The target is a macro domain-containing protein.

Target sequence: MIRAIVGDLTKVEGVEYICNAANGIGPMGGGVAAAIRRAGGRVIEEEAIRICQAQDPQPGDLYVTGAGTLPFRGVIHLVTMKQPAGQTSYAIVRQCLERLITYCREHGIKHVALPALGTGVGGLDKGKVAKLFREVLEPVMDVEFVVVDIDESFIQQV

Starting binder sequence: QHHHHLSSSSSEEEEEQIRAKIQYLQEYGEYVKEYLRERRRRRRRRRRRRRRSRRSRSRSEEEELEEIVERFLIEIALQIAELERLLELLQ

Modelled complex:
Amino acid sequence: MIRAIVGDLTKVEGVEYICNAANGIGPMGGGVAAAIRRAGGRVIEEEAIRICQAQDPQPGDLYVTGAGTLPFRGVIHLVTMKQPAGQTSYAIVRQCLERLITYCREHGIKHVALPALGTGVGGLDKGKVAKLFREVLEPVMDVEFVVVDIDESFIQQV
Amino acid sequence: QHHHHLSSSSSEEEEEQIRAKIQYLQEYGEYVKEYLRERRRRRRRRRRRRRRSRRSRSRSEEEELEEIVERFLIEIALQIAELERLLELLQ
């Protein structure tokens, strides 16, 4: 199940986890990652860096940190690119979404929020990403995915 | 297939994306430098307070994290250089 809201991901209500549009090295210096770091605190970023050093996640992977001061059970980092401003693809985004579904089912997560993936510095087309979100997430009946982004033009296409 | 700048809008879009990535990485690098400066200030304040530390492992972990973050600055610089090279090739 999917629904979409224009707004600040860090302030969304009624979800257990929020997702980050992450790189594979950990620092949360720009985009939605910076918003999460600012709102929840540097402890999130410090944990992300340690996990990335230990696990070396690749594009398409996910890893999980705490949420710092944010009122969520944690942050699910969807790795869309290895390096900041690196390369991504619709296939990588699809893999992130599929692994998100699996993670939610394995951990009994029923409500999760996520931003646009790969549409900013990643350069992917907003319409194609929105279509991909609908195709992958809408058929999932046991998890509610709340797409939250400040970009109204992206949200309207979800 | 040698094109002038006027003959390819796809080349202009590619150049624009590369420039956007460079700008993003420059801003990201400034963030990482500021992060390191803040950690150094926190370390200096703790030393001045002369607090007895029972966690030498804790200090080692903090220093390791700083070293990792310093390596990110090198990687960012290398990324910017490669993108600048690609931009020159599109000219």
């Amino acid at each position: 199940m999917i629904r979409a809201i224009v707004g600040d991901l860090t302030k969304v209500e009624g979800v257990e986890y929020i997702c980050n549009a992450a790189n594979g090295i950990g620092p949360m210096g720009g985009g939605v990652a910076a918003a999460i770091r600012r709102a929840g605190g540097r402890v999130i970023e410090e944990e992300a860096i340690r996990i990335c050093q230990a696990q070396d996640p690749q594009p398409g992977d996910l890893y999980v940190t705490g949420a710092g001061t944010l009122p969520f059970r944690g942050v699910i980092h969807l790795v869309t690119m290895k390096q900041p401003a690196g390369q991504t693809s619709y296939a990588i985004v699809r893999q992130c979404l599929e692994r998100l579904i699996t993670y939610c089912r394995e951990h009994g997560i029923k409500h999760v929020a996520l931003p646009a993936l790969g549409t900013g510095v990643g350069g992917l087309d907003k319409g194609k990403v929105a279509k991909l979100f609908r195709e992958v997430l809408e058929p999932v009946m046991d998890v509610e995915f709340v797409v939250v982004d400040i970009d109204e033009s992206f949200i309207q296409q979800v | 297939q040698h094109h002038h700048h006027l003959s390819s809008s796809s080349s202009e879009e590619e150049e624009e994306q590369i420039r956007a990535k460079i700008q993003y990485l420059q801003e990201y690098g400034e963030y990482v430098k500021e992060y390191l400066r803040e950690r150094r200030r926190r370390r200096r304040r703790r030393r001045r307070r002369r607090r007895r530390s029972r966690r030498s492992r804790s200090r080692s972990e903090e220093e390791e994290l700083e070293e990792i973050v310093e390596r990110f600055l090198i990687e960012i610089a290398l990324q910017i250089a490669e993108l600048e090279r690609l931009l020159e090739l599109l000219q």

Nothing here was measured: every structure and every effect on binding is a computer prediction.

## Design 1

Q17N+Y24E+Y31D+I68F greatly reduces predicted binding compared with the template, meaning the best design so far, which for now is the starting binder. The edited binder cannot be placed on the target with confidence, so only the old contacts offer clues.

On the binder's first helix, Gln17 hydrogen-bonds to the backbone of target Val121, Tyr24 lies against target Gly30, Pro84, Ala85 and Val121, and Tyr31 hydrogen-bonds to target Arg37 and Glu45. Ile68, on the second helix, touches target Gln53. Trading two aromatic rings for acids probably sacrifices packing, and Asp31 may also be repelled by the target's Glu45.

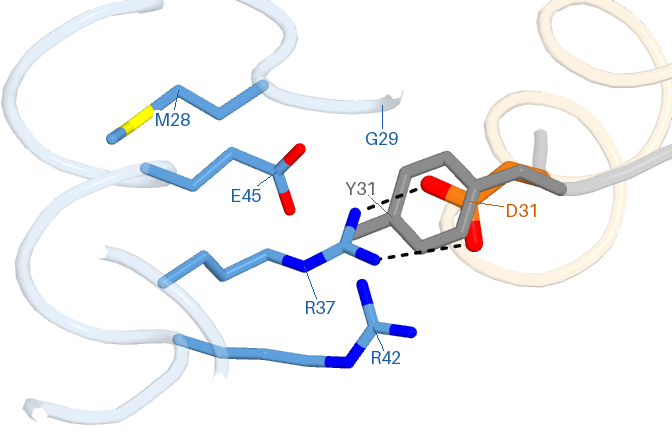
Y31D near target Gly29, Arg37 and Glu45, with the old side chain in gray, the new one in orange and target residues in blue. Each close-up shows one of several predicted models, with close polar atoms joined by dashes; some don't hold up in repeat predictions, and the text doesn't count them.

## Design 2

With Y24H+Y31Q+I68R+F72L, predicted binding is sharply reduced, and no reliable pose emerges. The same two binder tyrosines now become smaller polar residues, which suggests that negative charge is not the only way to upset this interface. However, the second helix also gains a charge at position 68 and loses the Phe72 ring that covers target Ile25 and Pro27, so no single edit can take the blame.

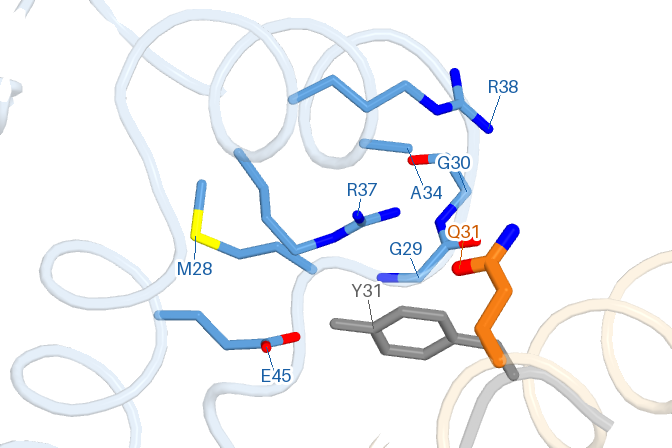
Y31Q laid onto the template's pose, near target Gly29, Arg37 and Glu45.

## Design 3

R42H leaves predicted binding essentially unchanged. The binder's Arg42, on the first helix, only grazes target Glu46, and histidine makes no lasting contact. The hydrogen bond from binder Gln17 to target Val121 also disappears, hinting that neither interaction matters much. The template stays as it is.

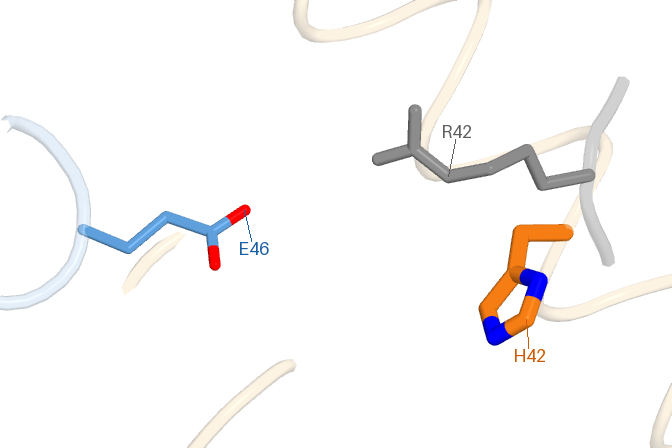
R42H on the binder, shown with target Glu46.

## Design 4

Predicted binding is greatly reduced by S10E+E16R+Y28H+I68V, and the binder's placement becomes uncertain. Its Ser10 and Glu16 have no consistent contact with the target in the template, whereas Tyr28 is closely engaged. This first-helix tyrosine hydrogen-bonds to target Asn23 and the Pro27 backbone while nestling against Pro27, Gly29 and Pro84. A shorter histidine probably cannot reach all those partners, making Y28H the leading suspect, though it is not tested alone.

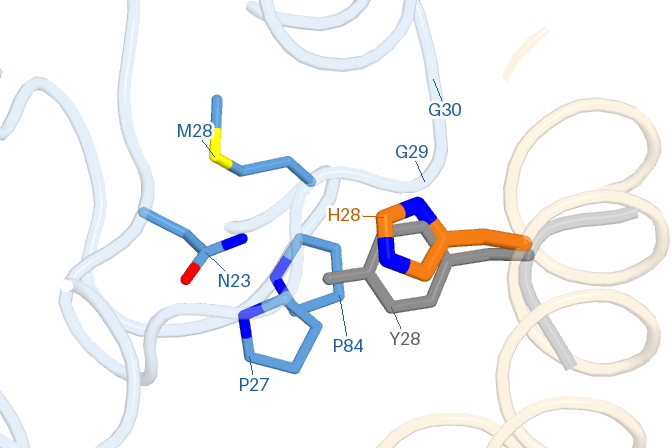
Y28H among target Asn23, Pro27, Gly29 and Pro84.

## Design 5

The single edit V69M greatly improves predicted binding. Valine at this second-helix position just brushes target Ile49, while the longer, flexible methionine reaches target Pro27. A proline ring offers a nonpolar surface that suits methionine well.

Other binder residues gain contacts too. Tyr28 adds a hydrogen bond to the backbone of target Gly29 and meets Gly30, and Ile68 now leans on target Ile49. The benefit may therefore come both from filling a gap and from seating the surrounding interface more snugly. This design becomes the template.

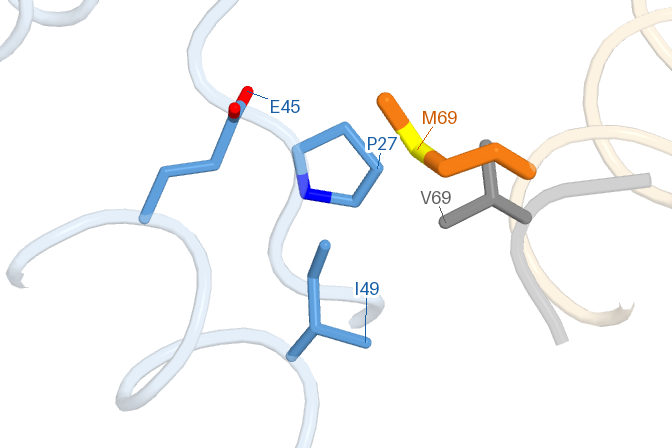
V69M beside target Pro27, Glu45 and Ile49.

## Design 6

After E64M, predicted binding is about the same. Binder Glu64, on the second helix, has no stable target contact, and methionine only skims target Arg50. An extra hydrophobic side chain seems to offer little without a surface to settle on, and the edit is not kept.

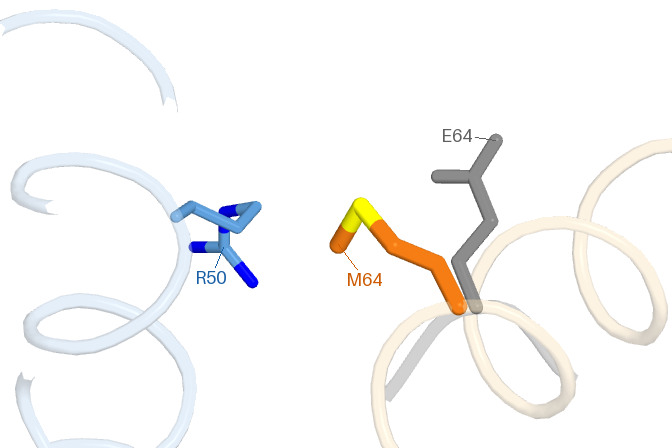
E64M near target Arg50.

## Design 7

Combining L25Y+E64I+L65Q+I68L strongly reduces predicted binding. New hydrogen bonds do form, from binder Tyr25 to the backbone of target Pro84 and from binder Gln65 to the backbone of target Glu46. Meanwhile, Ile64 hardly reaches target Gln53, and Leu68 keeps target Ile49 but lets go of Gln53.

The cost may lie with the binder's unedited tyrosines. Tyr28 loses its hydrogen bond to target Asn23 and its contact with Gly30, and Tyr31 loses its bond to target Arg37. Polar groups must shed water to pair up, so new hydrogen bonds need not repay a disturbed fit.

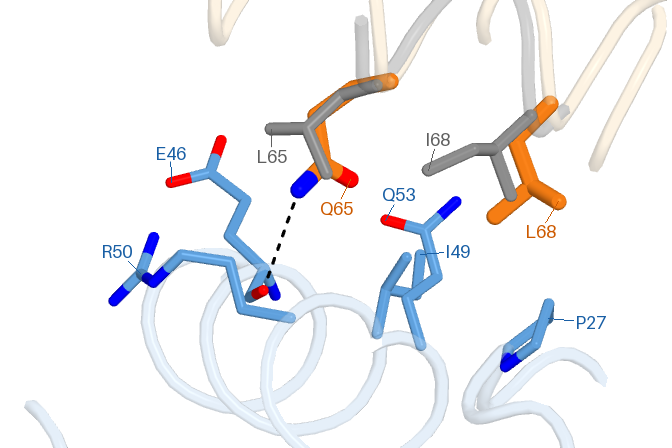
L65Q+I68L with target Glu46, Ile49 and Gln53.

## Design 8

Q17L+A20R+Y24F+F72L improves predicted binding. On the first helix, Leu17 exchanges glutamine's hydrogen bond for packing against target Val121 and Gly123. Arg20 reaches the same loop, which alanine did not, lying along target Val121 and hydrogen-bonding to the Gly120 backbone. Binder Lys21 also picks up a bond to the backbone of target Gly86, as seen in the starting design.

Phe24 retains the tyrosine's packing partners, suggesting that the hydroxyl is dispensable. Leu72 holds on to target Pro27 but gives up Ile25 and Pro84. Better coverage of the target's Val121 loop is a plausible source of the gain, although the edits cannot be credited separately. All four enter the template alongside V69M.

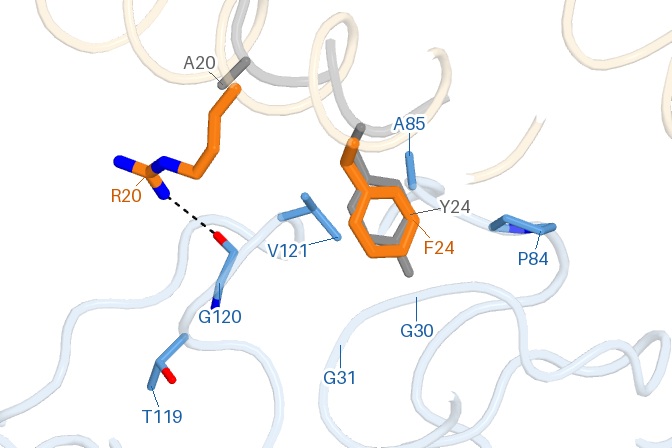
Y24F+A20R with target Gly30, Pro84, Ala85, Gly120 and Val121.

## Design 9

For L17F+Y28R+Y31K+I68G, predicted binding is heavily reduced, with no dependable pose. Flexible, positively charged chains replace the two binder rings that flank target Gly29, and probably cannot reproduce their flat packing surfaces. Glycine at binder position 68 removes the side chain touching target Ile49 and Gln53 and may weaken the helix. Any effect of the bulkier Phe17 is hidden among these changes.

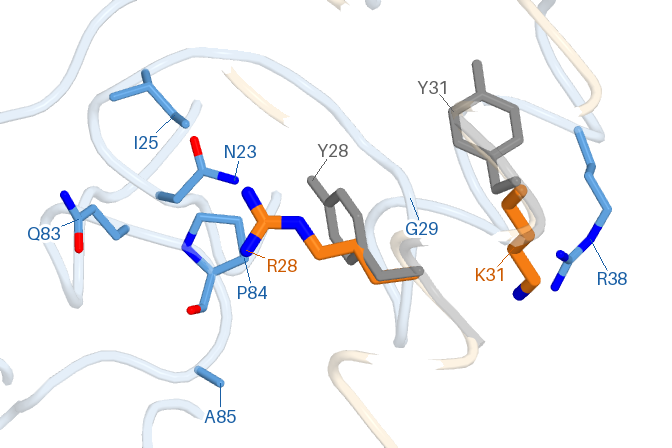
Y28R+Y31K overlaid on the template's pose, with target Asn23, Gly29, Arg38 and Pro84.

## Design 10

On its own, I68V makes no real difference to predicted binding. Valine, a smaller branched hydrophobic residue, still meets target Ile49 and Gln53 and also touches Pro27, while binder Leu72 gains contact with target Pro84. This tolerance adds to the suspicion around Y28H in design 4, although the template has changed since then. Ile68 is retained.

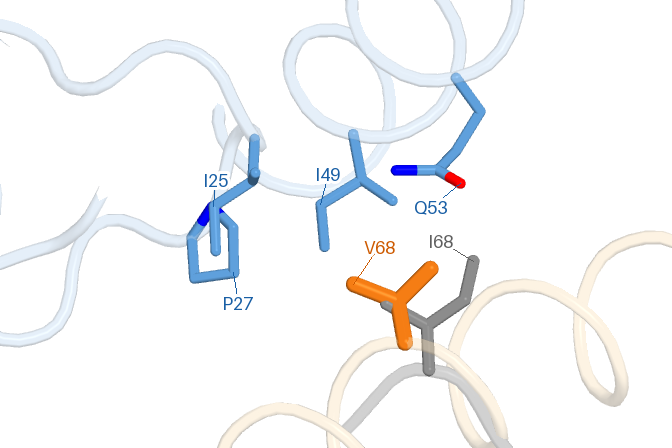
I68V next to target Pro27, Ile49 and Gln53.

## Design 11

Predicted binding is effectively unchanged by R20K. Lysine still rests against target Val121 but lacks arginine's hydrogen bond to the Gly120 backbone, and binder Leu72 again picks up target Pro84. A long side chain lying across the valine may matter more than that particular bond. The template keeps Arg20.

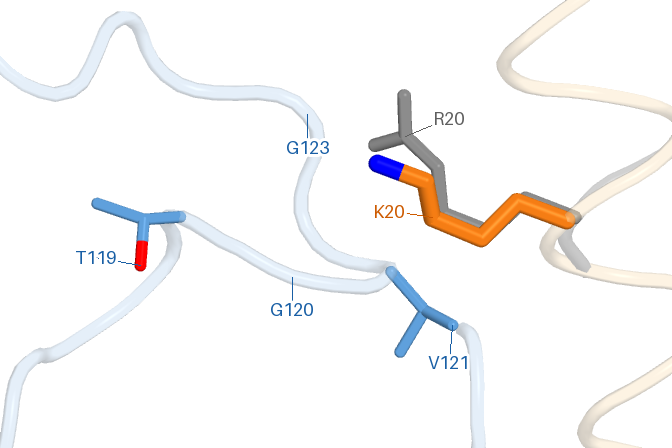
R20K by target Thr119, Gly120, Val121 and Gly123.

## Design 12

L17Q+F24L+L25Q+Y31E brings a large reduction in predicted binding, and the complex cannot be modelled confidently. Together these edits strip nonpolar surface from the first helix. Glutamines replace the leucines facing target Val121 and Pro84, position 24 loses its ring, and an acid replaces the tyrosine beside target Glu45. Lost packing and charge repulsion could both contribute.

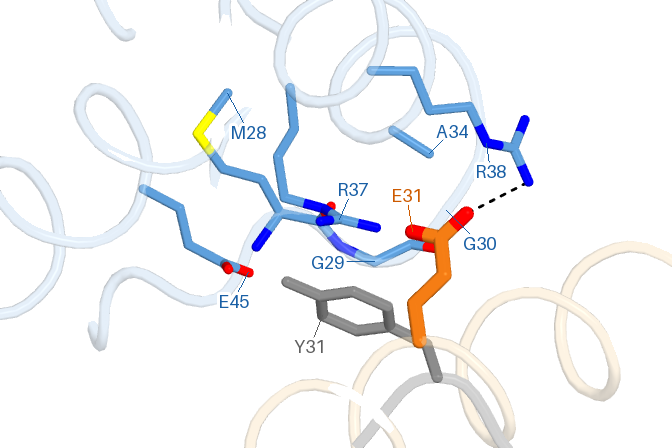
Y31E near target Gly29, Arg37, Arg38 and Glu45.

## Design 13

With L17F+K21D+Y31E+L65V, predicted binding is again far lower, and there is no trustworthy pose to inspect. In the template, binder Lys21 stretches across target Ala85 and Val121 and hydrogen-bonds to the backbones of Ala85 and Gly86. Aspartate is much shorter and cannot donate such bonds. The binder also loses Tyr31 and shortens Leu65, which sits against target Glu46 and Ile49, leaving several possible causes.

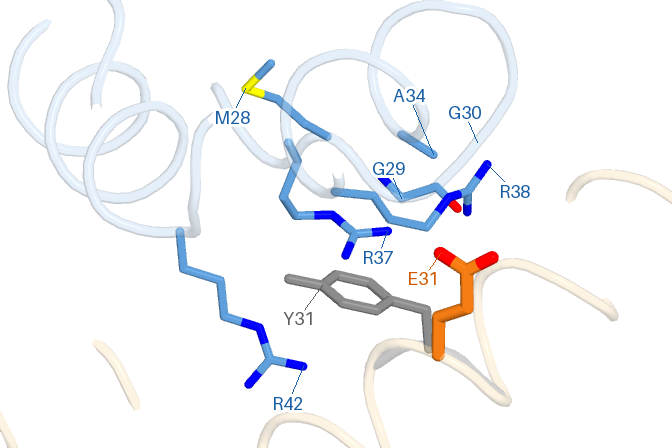
Y31E placed on the template's pose, with target Gly29, Arg37, Arg38 and Arg42.

## Design 14

L25R alone reduces predicted binding by a wide margin. On the first helix, Leu25 covers target Pro84 and Ala85. Arginine keeps the Ala85 contact and adds a hydrogen bond to its backbone, but leaves the proline.

The disturbance travels along the binder: Leu17 and Arg20 both come away from target Val121, and Arg20 loses its bond to target Gly120. A long, charged residue appears to fit this small nonpolar patch poorly, perhaps shifting the helix off the neighbouring loop.

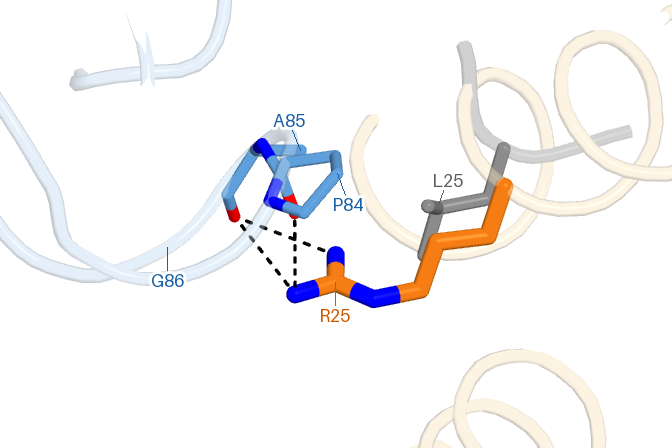
L25R beside target Pro84, Ala85 and Gly86.

## Design 15

Predicted binding is steeply reduced with R20D+Y28A+E38D+I68F. Binder Ala28 retains only a glancing contact with target Gly29 in place of the tyrosine's whole network, and Asp20 scarcely reaches target Val121. Elsewhere on the binder, Lys21 loses its backbone hydrogen bonds and Tyr35 slips off target Arg42.

The other edits look milder. Asp38 preserves the salt bridge to target Arg42, and Phe68 keeps its partners while both it and Leu72 gain target Ile25. The losses at binder positions 28 and 20 are thus the likelier explanation.

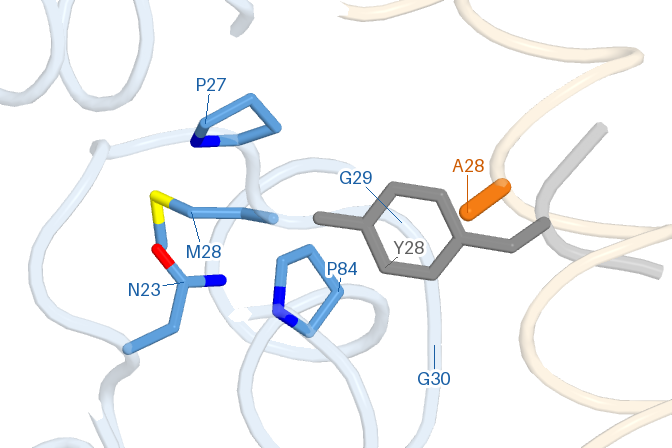
Y28A with target Asn23, Pro27, Gly29, Gly30 and Pro84.

## Design 16

Q79M leaves predicted binding about where it was. This second-helix position lies at the rim of the interface, where both glutamine and methionine make only faint contact around target Pro84. The salt bridge from binder Arg39 to target Glu46 is lost without evident cost. The edit is not carried forward.

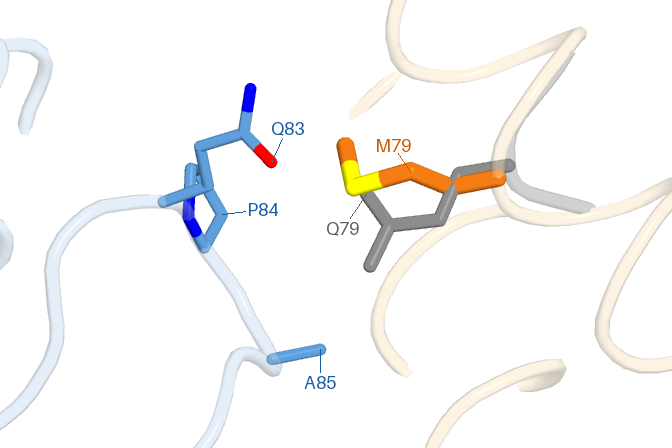
Q79M near target Gln83, Pro84 and Ala85.

## Design 17

The combination L17V+L25I+Y31A+I68L greatly reduces predicted binding. Binder Val17 no longer holds the target, Ile25 keeps target Pro84 but not Ala85, and Ala31 merely brushes target Gly29. Binder Arg20 also releases the target's Val121 loop, and Lys21 loses its bond to target Ala85.

Leu68 preserves its contacts and binder Gln79 gains a hydrogen bond to the backbone of target Pro84, but this apparently cannot offset the thinner packing along the first helix.

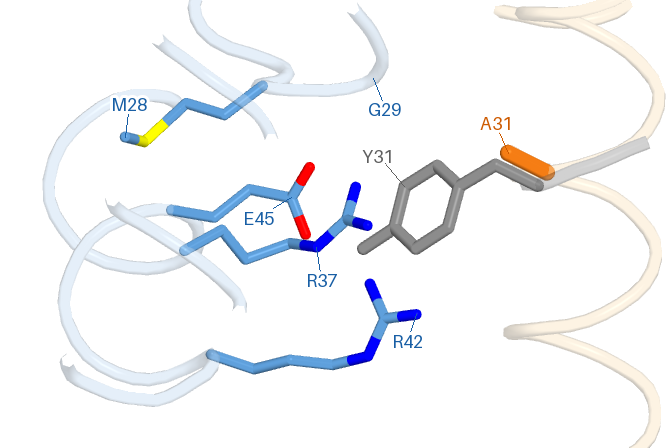
Y31A near target Gly29, Arg37 and Glu45.

## What this target wants

The best binder overall is design 8, which carries Q17L+A20R+Y24F+V69M+F72L. Its predicted binding is greatly improved over the start, and its interface is modelled with confidence.

Final binder sequence: QHHHHLSSSSSEEEEELIRRKIQFLQEYGEYVKEYLRERRRRRRRRRRRRRRSRRSRSRSEEEELEEIMERLLIEIALQIAELERLLELLQ

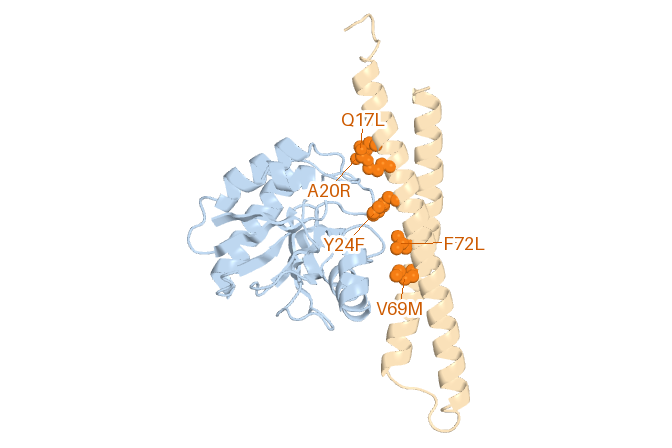
The final complex, with the target in pale blue, the binder in pale orange and side chains that differ from the start as orange spheres.

The predictions favor aromatic rings at binder positions 24, 28 and 31, set against the target's glycine- and proline-bearing loops. Phenylalanine serves at 24, while tyrosines at 28 and 31 also supply hydrogen bonds. Every design replacing either of those tyrosines fares far worse, though always with other edits present.

Further along that helix, the favored pattern is leucine at 17, arginine or lysine at 20 and lysine at 21, all gathered around target Val121, with Leu25 covering target Pro84 and Ala85. On the second helix, methionine at 69 reaching target Pro27 gives the clearest single gain in predicted binding. Leucines at 65 and 72 and isoleucine or valine at 68 complete that nonpolar face.

The predictions argue against arginine at binder position 25, against small or charged replacements for the rings, and against giving up close packing for an extra hydrogen bond. The single edits at peripheral binder positions 42, 64 and 79 make little computed difference.